Student: The target is an ArnR1-like winged helix-turn-helix domain-containing protein from Candidatus Marsarchaeota group 2.

Target sequence: MERQRFDFLNLSVRGLVVLLMTKKKGYICTQDVRKLYSLHKRSKRSAGFLVNMVENGHLKRVARDRYVLTPKAELAIDLLMKRLQLLTQQEIDGKVPQMVTV

Starting nanobody: QVQLQESGGGLVQAGGSLRLSCAASGTISNIFGEGWYRQAPGKEREFVATIILYVFENYADSVKGRFTISRDNAKNTVYLQMNSLKPEDTAVYYCAVLLLGPGARLYWGQGTQVTVSS

Co-folded model of the target and the binder:
């Protein structure tokens, strides 16, 4: 699968999934990442992934193997949710024909 | 392209429960979000629940604690469990899927009627 980017985060899909899980749970650890990606066929280690997200300003390490969202990441998630609501409302307001494929 | 097939609507008395299903078929890659919306007669379609990137559930305030969105990854099916139904929940319920990619595409199901009698 080709990597997908998000404009305002400069972040991969996998990075965004980690951020969303962190927001849902309140924190994230290496076990969470291993479960999420079933790391059998990937060479990347879960700890390296989380450290990279700290270096990029998305996560903050608050204890051994415990990471939380930075304020910047919290704001980015909030803006993402607002943008999704706006996109959906624009389709509804425009009375665009329902795209249904059976 | 994604094809959406909804089921599970019907007539139920207040306080009752229903479970809606939305089966997605076709190219099931790059899904950003899946969700449920509803439209009551004479009103605009409104947000009910969404699940973003398979992991993050979000709900309208009017349904929090009563409705639960979930998904079965093996079946590419999204569910809306509706408990403690009220007459105000009467509406046509629509499944929606948003795909990532150039010109992000929003797909809608045909809708299924939910009627809650007092």
């Amino acid at each position: 699968m080709e990597r997908q980017r998000f404009d305002f985060l400069n972040l991969s899909v996998r990075g965004l999934v980690v951020l969303l899980m962190t927001k849902k749970k309140g924190y994230i650890c290496t076990q969470d990442v291993r479960k999420l990606y079933s790391l059998h066929k990937r060479s990347k280690r879960s700890a390296g992934f989380l450290v990279n997200m700290v270096e990029n300003g998305h996560l903050k390490r608050v204890a051994r193997d415990r990471y939380v969202l930075t304020p910047k990441a919290e704001l980015a998630i909030d803006l993402l949710m607002k943008r999704l609501q706006l996109l959906t409302q624009q389709e509804i307001d425009g009375k665009v024909p329902q795209m249904v494929t059976v | 392209q994604v094809q959406l097939q909804e089921s599970g609507g019907g007539l139920v008395q207040a306080g009752g429960s229903l479970r809606l299903s939305c089966a997605a078929s076709g190219t099931i890659s790059n899904i950003f979000g899946e969700g449920w919306y509803r439209q009551a007669p004479g009103k605009e379609r409104e947000f009910v629940a969404t699940i973003i990137l398979y992991v993050f559930e979000n709900y309208a305030d009017s349904v929090k604690g009563r409705f639960t969105i979930s998904r079965d990854n093996a079946k590419n099916t999204v569910y809306l469990q509706m408990n403690s139904l009220k007459p105000e929940d009467t509406a046509v319920y629509y499944c929606a899927v948003l795909l990532l990619g150039p010109g992000a595409r929003l797909y809608w199901g045909q809708g299924t009627q939910v009627t809650v009698s007092s």

Tutor: Every structure here is a computed model, and every binding outcome is a prediction rather than a measurement.

Student: What does F32I do in the binder's CDR1?

Tutor: It is predicted to weaken binding greatly. Binder Phe32 rests against the target's hydrophobic Phe6, Leu16, Leu80 and Leu84, and the mutant cannot be placed reliably. The smaller isoleucine may fill that space poorly in this background. The starting design remains the parent.

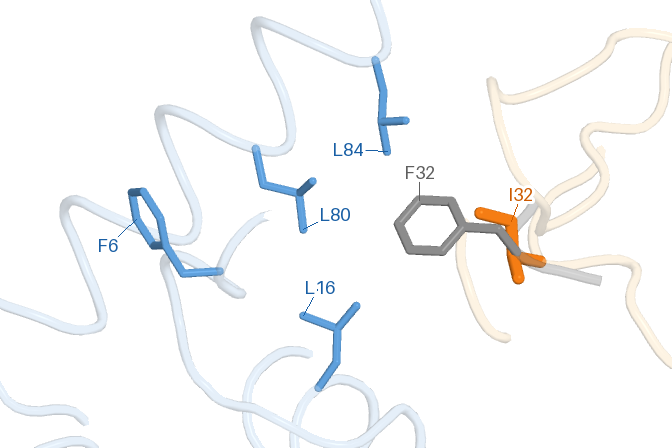
F32I beside target Phe6, Leu16, Leu80 and Leu84, with the old side chain gray, the new one orange and target residues blue. Each close-up shows one of several predicted models, with close polar atoms joined by dashes; the text goes by what most predictions agree on, which may be fewer bonds.

Student: What about I52V+P102R+L106N?

Tutor: Predicted affinity rises, and this becomes the parent. In CDR2, Val52 keeps target Leu20 and Met81 but leaves Leu84. In CDR3, Asn106 hydrogen-bonds to target Glu91, which leucine's side chain cannot do, while position 102 has no lasting contact. The binder shifts, bringing its Phe47 against target Gln85. The polar pairing plausibly helps, though no mutation is isolated.

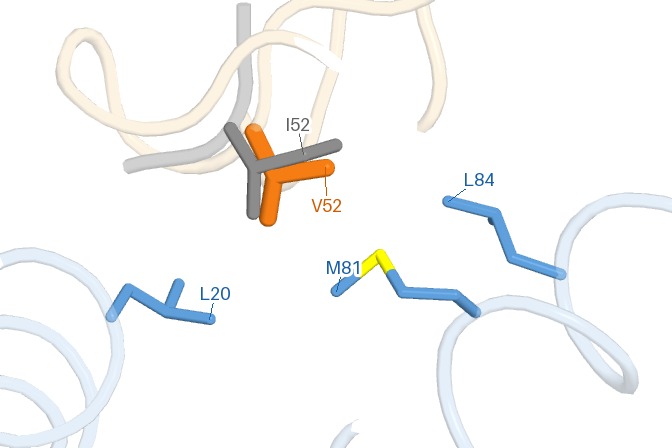
I52V with target Leu20, Met81 and Leu84.

Student: And L53E+R105Y?

Tutor: This mutant comes out far behind in the prediction, without a dependable binding mode. Binder Leu53 in CDR2 lies on target Leu16, Val17 and Leu20, whereas CDR3's Arg105 has no regular partner. Putting a charge on that greasy patch is the likelier problem.

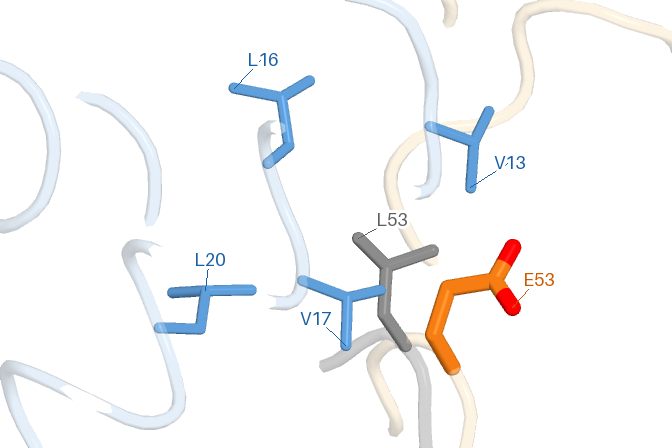
L53E with target Val13, Leu16, Val17 and Leu20.

Student: How does V52L+F56E+N58L fare?

Tutor: Predicted affinity falls steeply, and the complex becomes uncertain. All are CDR2 mutations. In the parent, Val52 and Phe56 share target Leu20 and Met81, with the ring also reaching target Lys23; binder Asn58 only grazes the surface. Trading that ring for a carboxylate probably removes useful nonpolar packing, although the other mutations may contribute.

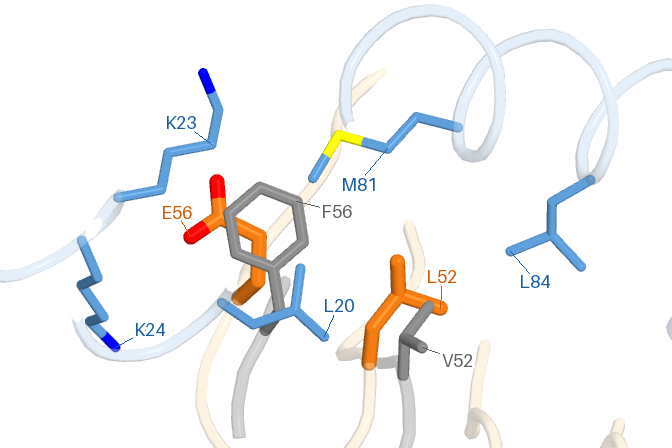
F56E+V52L with target Leu20, Lys23, Lys24, Met81 and Leu84.

Student: What happens with F56S+R105M?

Tutor: It is expected to be a weaker binder. Its Ser56 retains target Leu20 but loses Lys23 and Met81, and the binder moves so that its Val52 leaves target Leu20. Binder position 105 stays unengaged, which points toward the missing ring.

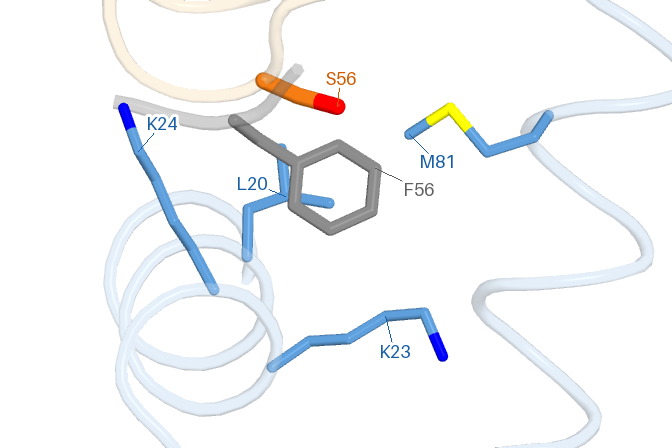
F56S with target Leu20, Lys23, Lys24 and Met81.

Student: And L53R+L98N+R105G?

Tutor: By the model, it is much less likely to bind, and no trustworthy arrangement emerges. Binder Arg53 brings charge to a position that faces hydrophobic residues, while CDR3's Asn98 replaces a leucine resting on target Leu84. Either could spoil nonpolar packing, and glycine may loosen the loop.

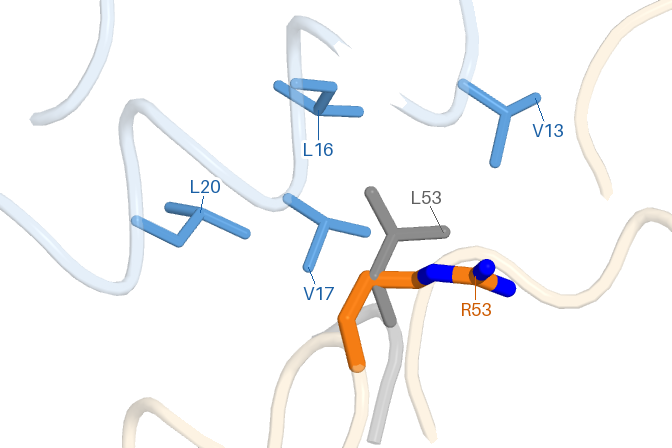
L53R with target Val13, Leu16, Val17 and Leu20.

Student: What does V52L+V55L do?

Tutor: It is predicted to weaken binding. Binder Leu52 keeps target Met81 but loses Leu20. Binder Leu55 loses target Val17 while keeping Leu20 and a backbone hydrogen bond to Lys24. The longer CDR2 side chains may displace the loop, and a new hydrogen bond from binder Asn106 to target Thr88 apparently does not compensate.

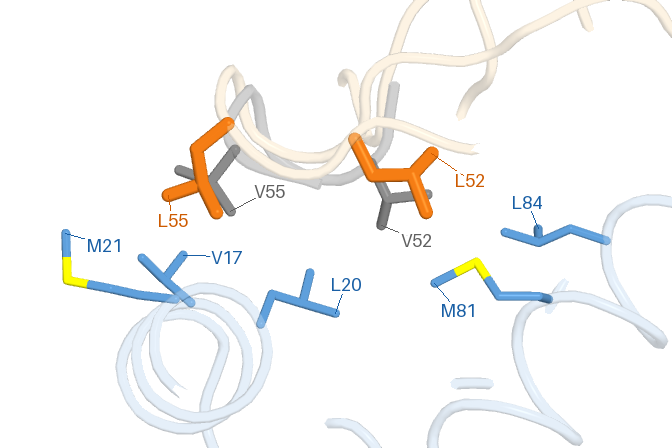
V52L+V55L with target Val17, Leu20, Met21, Met81 and Leu84.

Student: How about L53V+F56N+L100E?

Tutor: Predicted affinity drops sharply, with no reliable placement. The mutations shorten binder Leu53, remove the Phe56 ring and add charge where CDR3's Leu100 brushes target Val13. Thinner hydrophobic cover around target Leu20 is a reasonable explanation, but the effects cannot be separated.

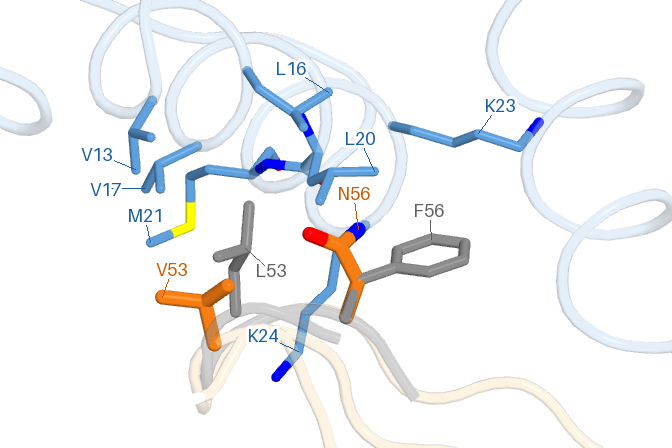
L53V+F56N laid onto the parent's pose, with target Val13, Leu16, Val17, Leu20, Met21, Lys23 and Lys24.

Student: And F32Y+L53I+N106S?

Tutor: It comes out far behind in the prediction, and its position on the target is unclear. Binder Tyr32 adds a hydroxyl where the parent meets target Leu80 and Leu84. Binder Ile53 branches differently from leucine, and Ser106 may be too short to reach target Glu91. Even conservative mutations may upset the fit when combined.

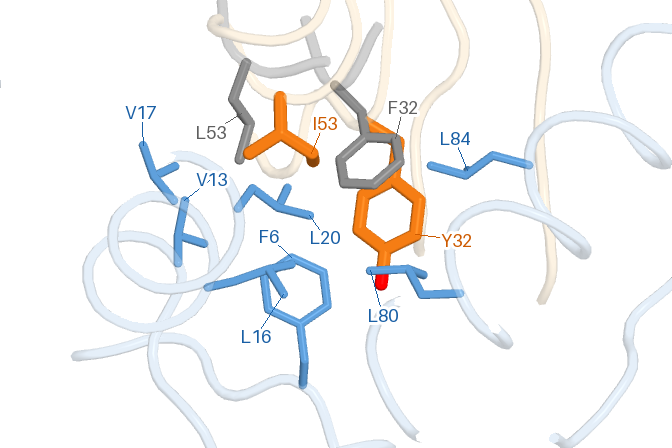
F32Y+L53I with target Phe6, Leu16, Val17, Leu20, Leu80 and Leu84.

Student: What comes of L53E+E57D+N58T?

Tutor: Predicted affinity falls. In a shifted complex, binder Glu53 forms a salt bridge with target Arg3 but gives up Leu16. Binder Asp57 preserves the salt bridge to target Lys24, while Thr58 loses asparagine's faint contacts. The new charge pair seems a poor exchange for leucine's packing.

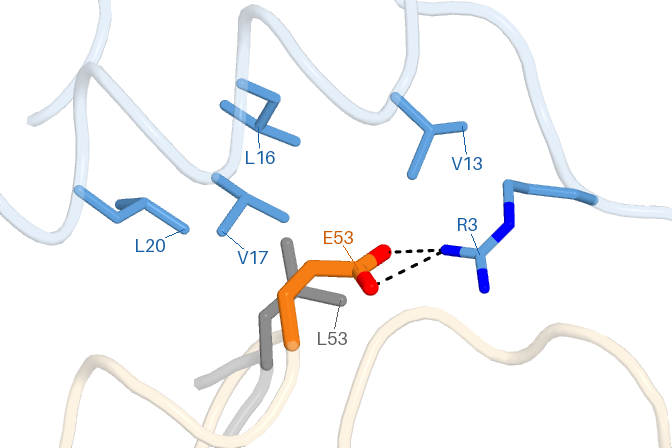
L53E with target Arg3, Val13, Leu16, Val17 and Leu20.

Student: What about F56Y?

Tutor: This mutation is predicted to strengthen binding, and the mutant becomes the parent. Binder Tyr56 keeps the ring's contacts with target Leu20, Lys23 and Met81 and adds Lys24. Tyrosine plausibly suits this boundary, offering a ring to nonpolar atoms and a polar tip compatible with lysines and water.

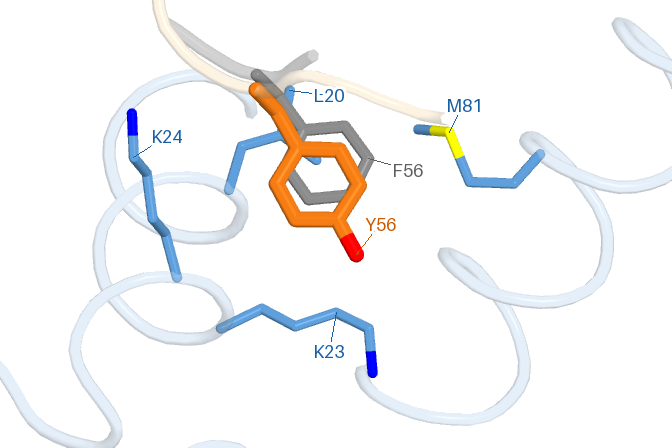
F56Y with target Leu20, Lys23, Lys24 and Met81.

Student: And F32W?

Tutor: The mutant is less likely to bind, by the model. Binder Phe32 now touches target Leu80, Leu84 and Val100, whereas tryptophan meets Phe6 and Leu16 instead. The binder moves, and its Val55 loses target Met21. The bulkier ring may fit only by disturbing the neighboring loop.

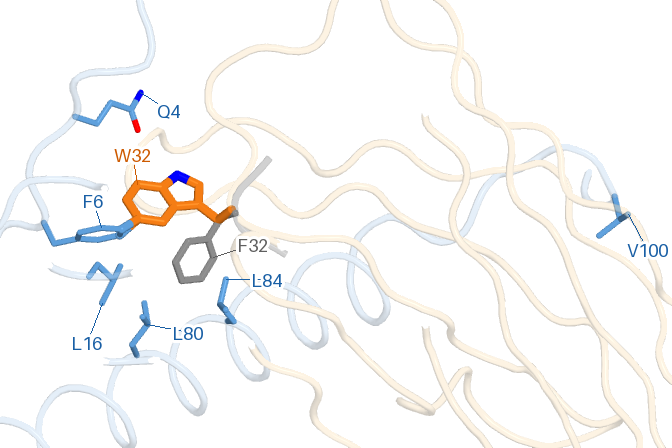
F32W with target Phe6, Leu16, Leu80, Leu84 and Val100.

Student: What does F32I do in this parent?

Tutor: It comes out behind in the prediction. Binder Ile32 only skims target Leu16 and Leu84, where phenylalanine sits against Leu80, Leu84 and Val100. Binder Leu98 picks up target Leu84, but apparently cannot make up for the ring.

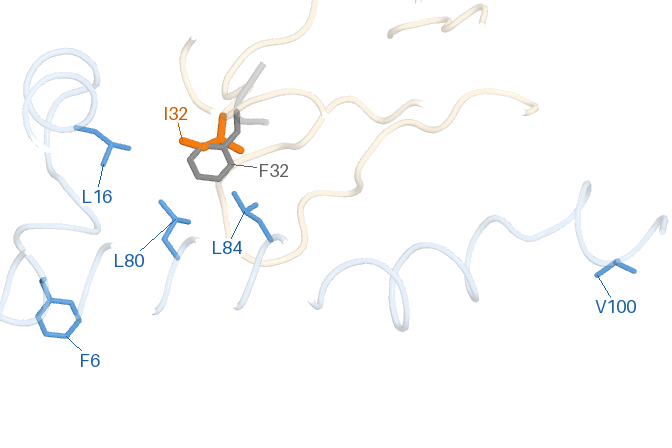
F32I with target Phe6, Leu16, Leu80, Leu84 and Val100.

Student: How does Y56A+N58W+L100H do?

Tutor: It is expected to bind more weakly. Binder Ala56 retains only target Leu20, although the new Trp58 spreads over target Leu20, Ile77 and Met81. Binder His100 has a looser hold on target Val13 than leucine, and binder Val52 loses target Met81 as the complex shifts. A ring added nearby does not seem to replace the binder's Tyr56.

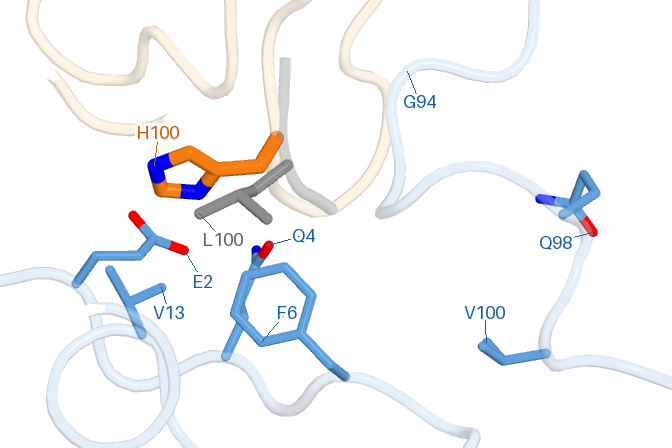
L100H with target Glu2, Gln4, Phe6, Val13, Gln98 and Val100.

Student: And F32I+G33S+G101N?

Tutor: Predicted affinity rises, making this the parent. Binder Ile32 touches just target Leu84, and neither CDR1's Ser33 nor CDR3's Asn101 has a consistent partner. The binder resettles, however: its Asn106 gains a hydrogen bond to target Thr88 and a backbone one to Glu91, and its framework Trp108 also bonds to target Glu91. Since F32I alone is unfavorable, replacing the flexible glycines may reshape the loops in a way that accommodates it.

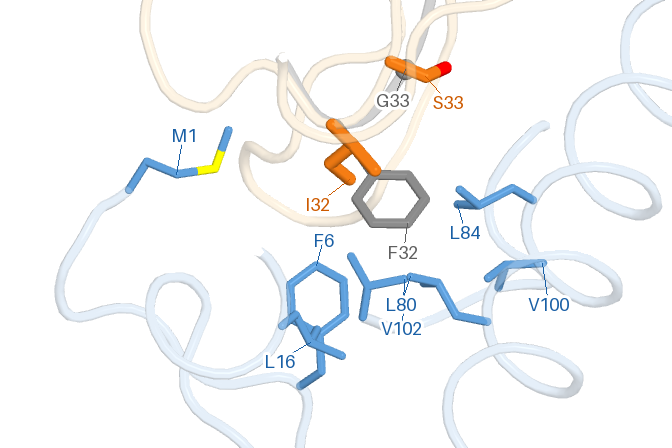
F32I+G33S with target Phe6, Leu16, Leu80, Leu84, Val100 and Val102.

Student: What about I28T?

Tutor: Predicted affinity is essentially unchanged, so the parent stays. Neither side chain at this CDR1 position engages the target consistently, which probably explains the indifference.

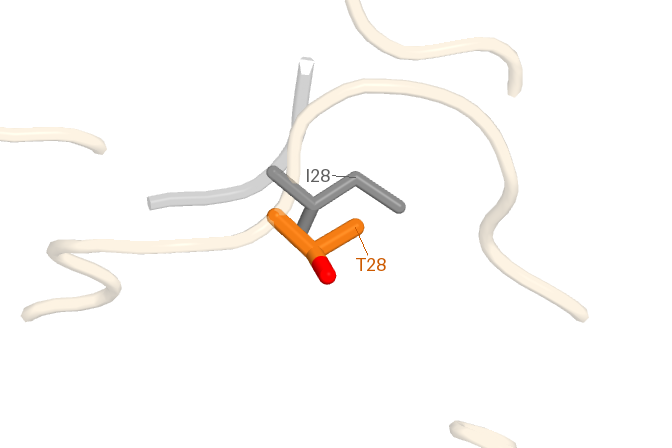
I28T, with no target residue near enough to draw.

Student: What happens with L100S+N106S?

Tutor: The pair is predicted to weaken binding. Binder Ser100 loses leucine's contact with target Val102. Binder Ser106 touches target Leu87 but lacks asparagine's hydrogen bonds to Thr88 and Glu91, and binder Trp108 loses its bond too. Losing this polar network is a likely cost, though either mutation could matter.

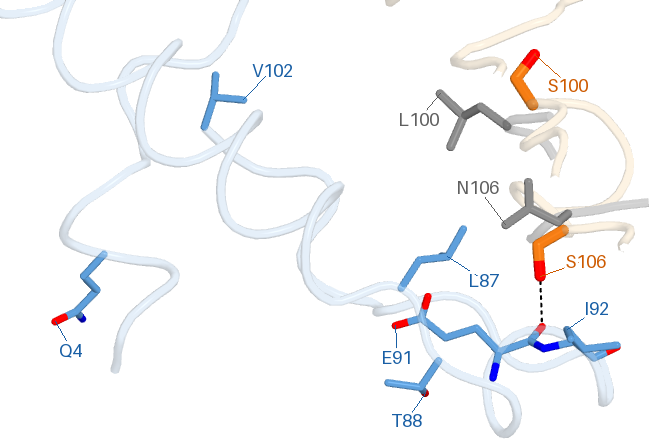
L100S+N106S with target Gln4, Leu87, Thr88, Glu91, Ile92 and Val102.

Student: And Y54K+A104Q?

Tutor: This mutant comes out ahead in the prediction and becomes the parent. CDR2 position 54 has no stable contact before or after. In CDR3, Ala104 grazes target Leu87, Glu91 and Val100, while Gln104 grazes target Arg5 and Leu87. These faint contacts do not explain the gain.

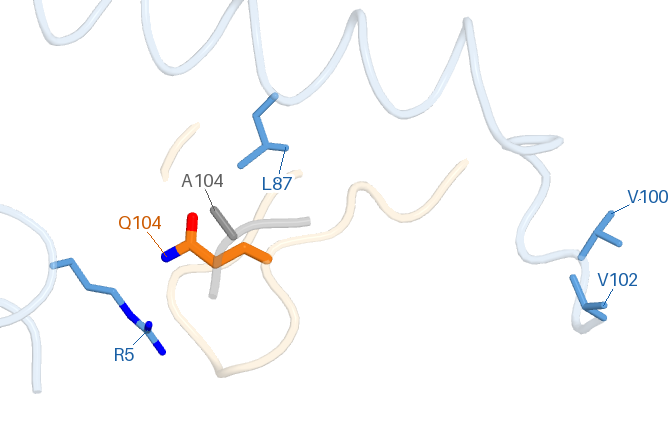
A104Q with target Arg5, Leu87, Val100 and Val102.

Student: How about L53T+E57D+R105G?

Tutor: It is expected to be a much weaker binder. Its Thr53 still meets target Leu16, Val17 and Leu20, but is smaller and more polar. The shorter Asp57 loses the salt bridge to target Lys24 this time, and binder Gly105 loses a light touch on target Glu91. The binder also shifts, separating its Ile32 from target Leu84 and breaking some of its Asn106 hydrogen bonds. The cost appears spread across the interface.

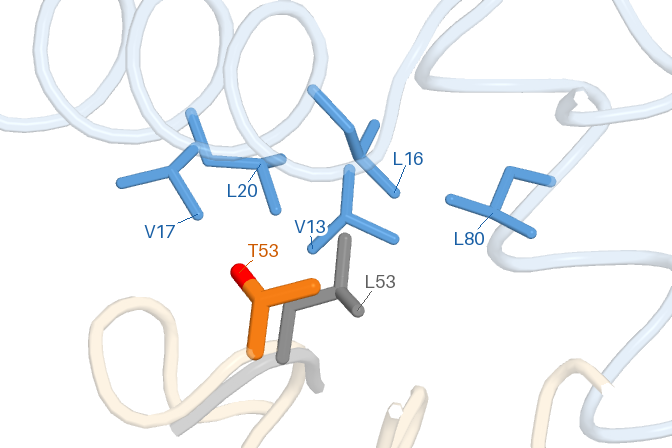
L53T with target Val13, Leu16, Val17, Leu20 and Leu80.

Student: Which design is best overall?

Tutor: The parent carrying F32I+G33S+I52V+Y54K+F56Y+G101N+P102R+A104Q+L106N. Its modeled interface is confident, and its predicted affinity is far above the start's.

Its sequence: QVQLQESGGGLVQAGGSLRLSCAASGTISNIISEGWYRQAPGKEREFVATIVLKVYENYADSVKGRFTISRDNAKNTVYLQMNSLKPEDTAVYYCAVLLLNRGQRNYWGQGTQVTVSS

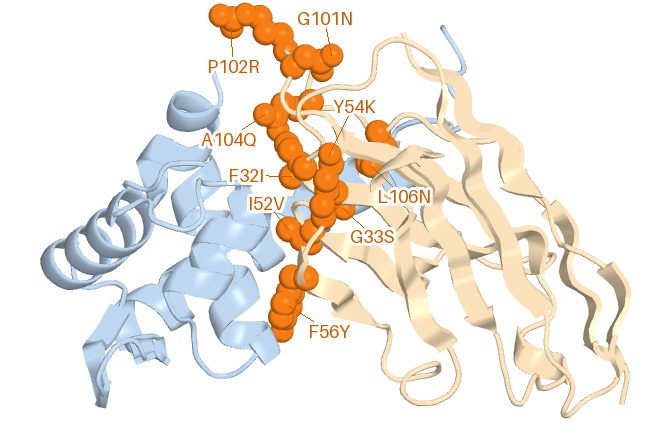
The whole final complex, with the target pale blue, the binder pale orange and side chains that differ from the start as orange spheres.

Student: What does this target want from a binder?

Tutor: The predictions favor closely fitted nonpolar side chains in CDR2, covering the target's helical surface at Leu16, Val17, Leu20, Met81 and Leu84. On the binder, that means Leu53, compact valines at 52 and 55, and an aromatic ring at 56, preferably tyrosine. Binder position 32 suits a hydrophobic residue against target Leu84, with isoleucine favored over phenylalanine only alongside G33S+G101N.

Around that core, they favor polar partners: binder Glu57 for target Lys24, and binder Asn106 for target Thr88 and Glu91. The binder's framework Tyr37 and Trp108 add packing against target Thr88 and Ile92, though no mutant tests them.

They argue against tryptophan at binder position 32, enlarging both valines, and small or charged replacements for the ring at 56. Every mutant that replaces binder Leu53 also falls behind, though always with other mutations present, so the predictions favor leaving it in place.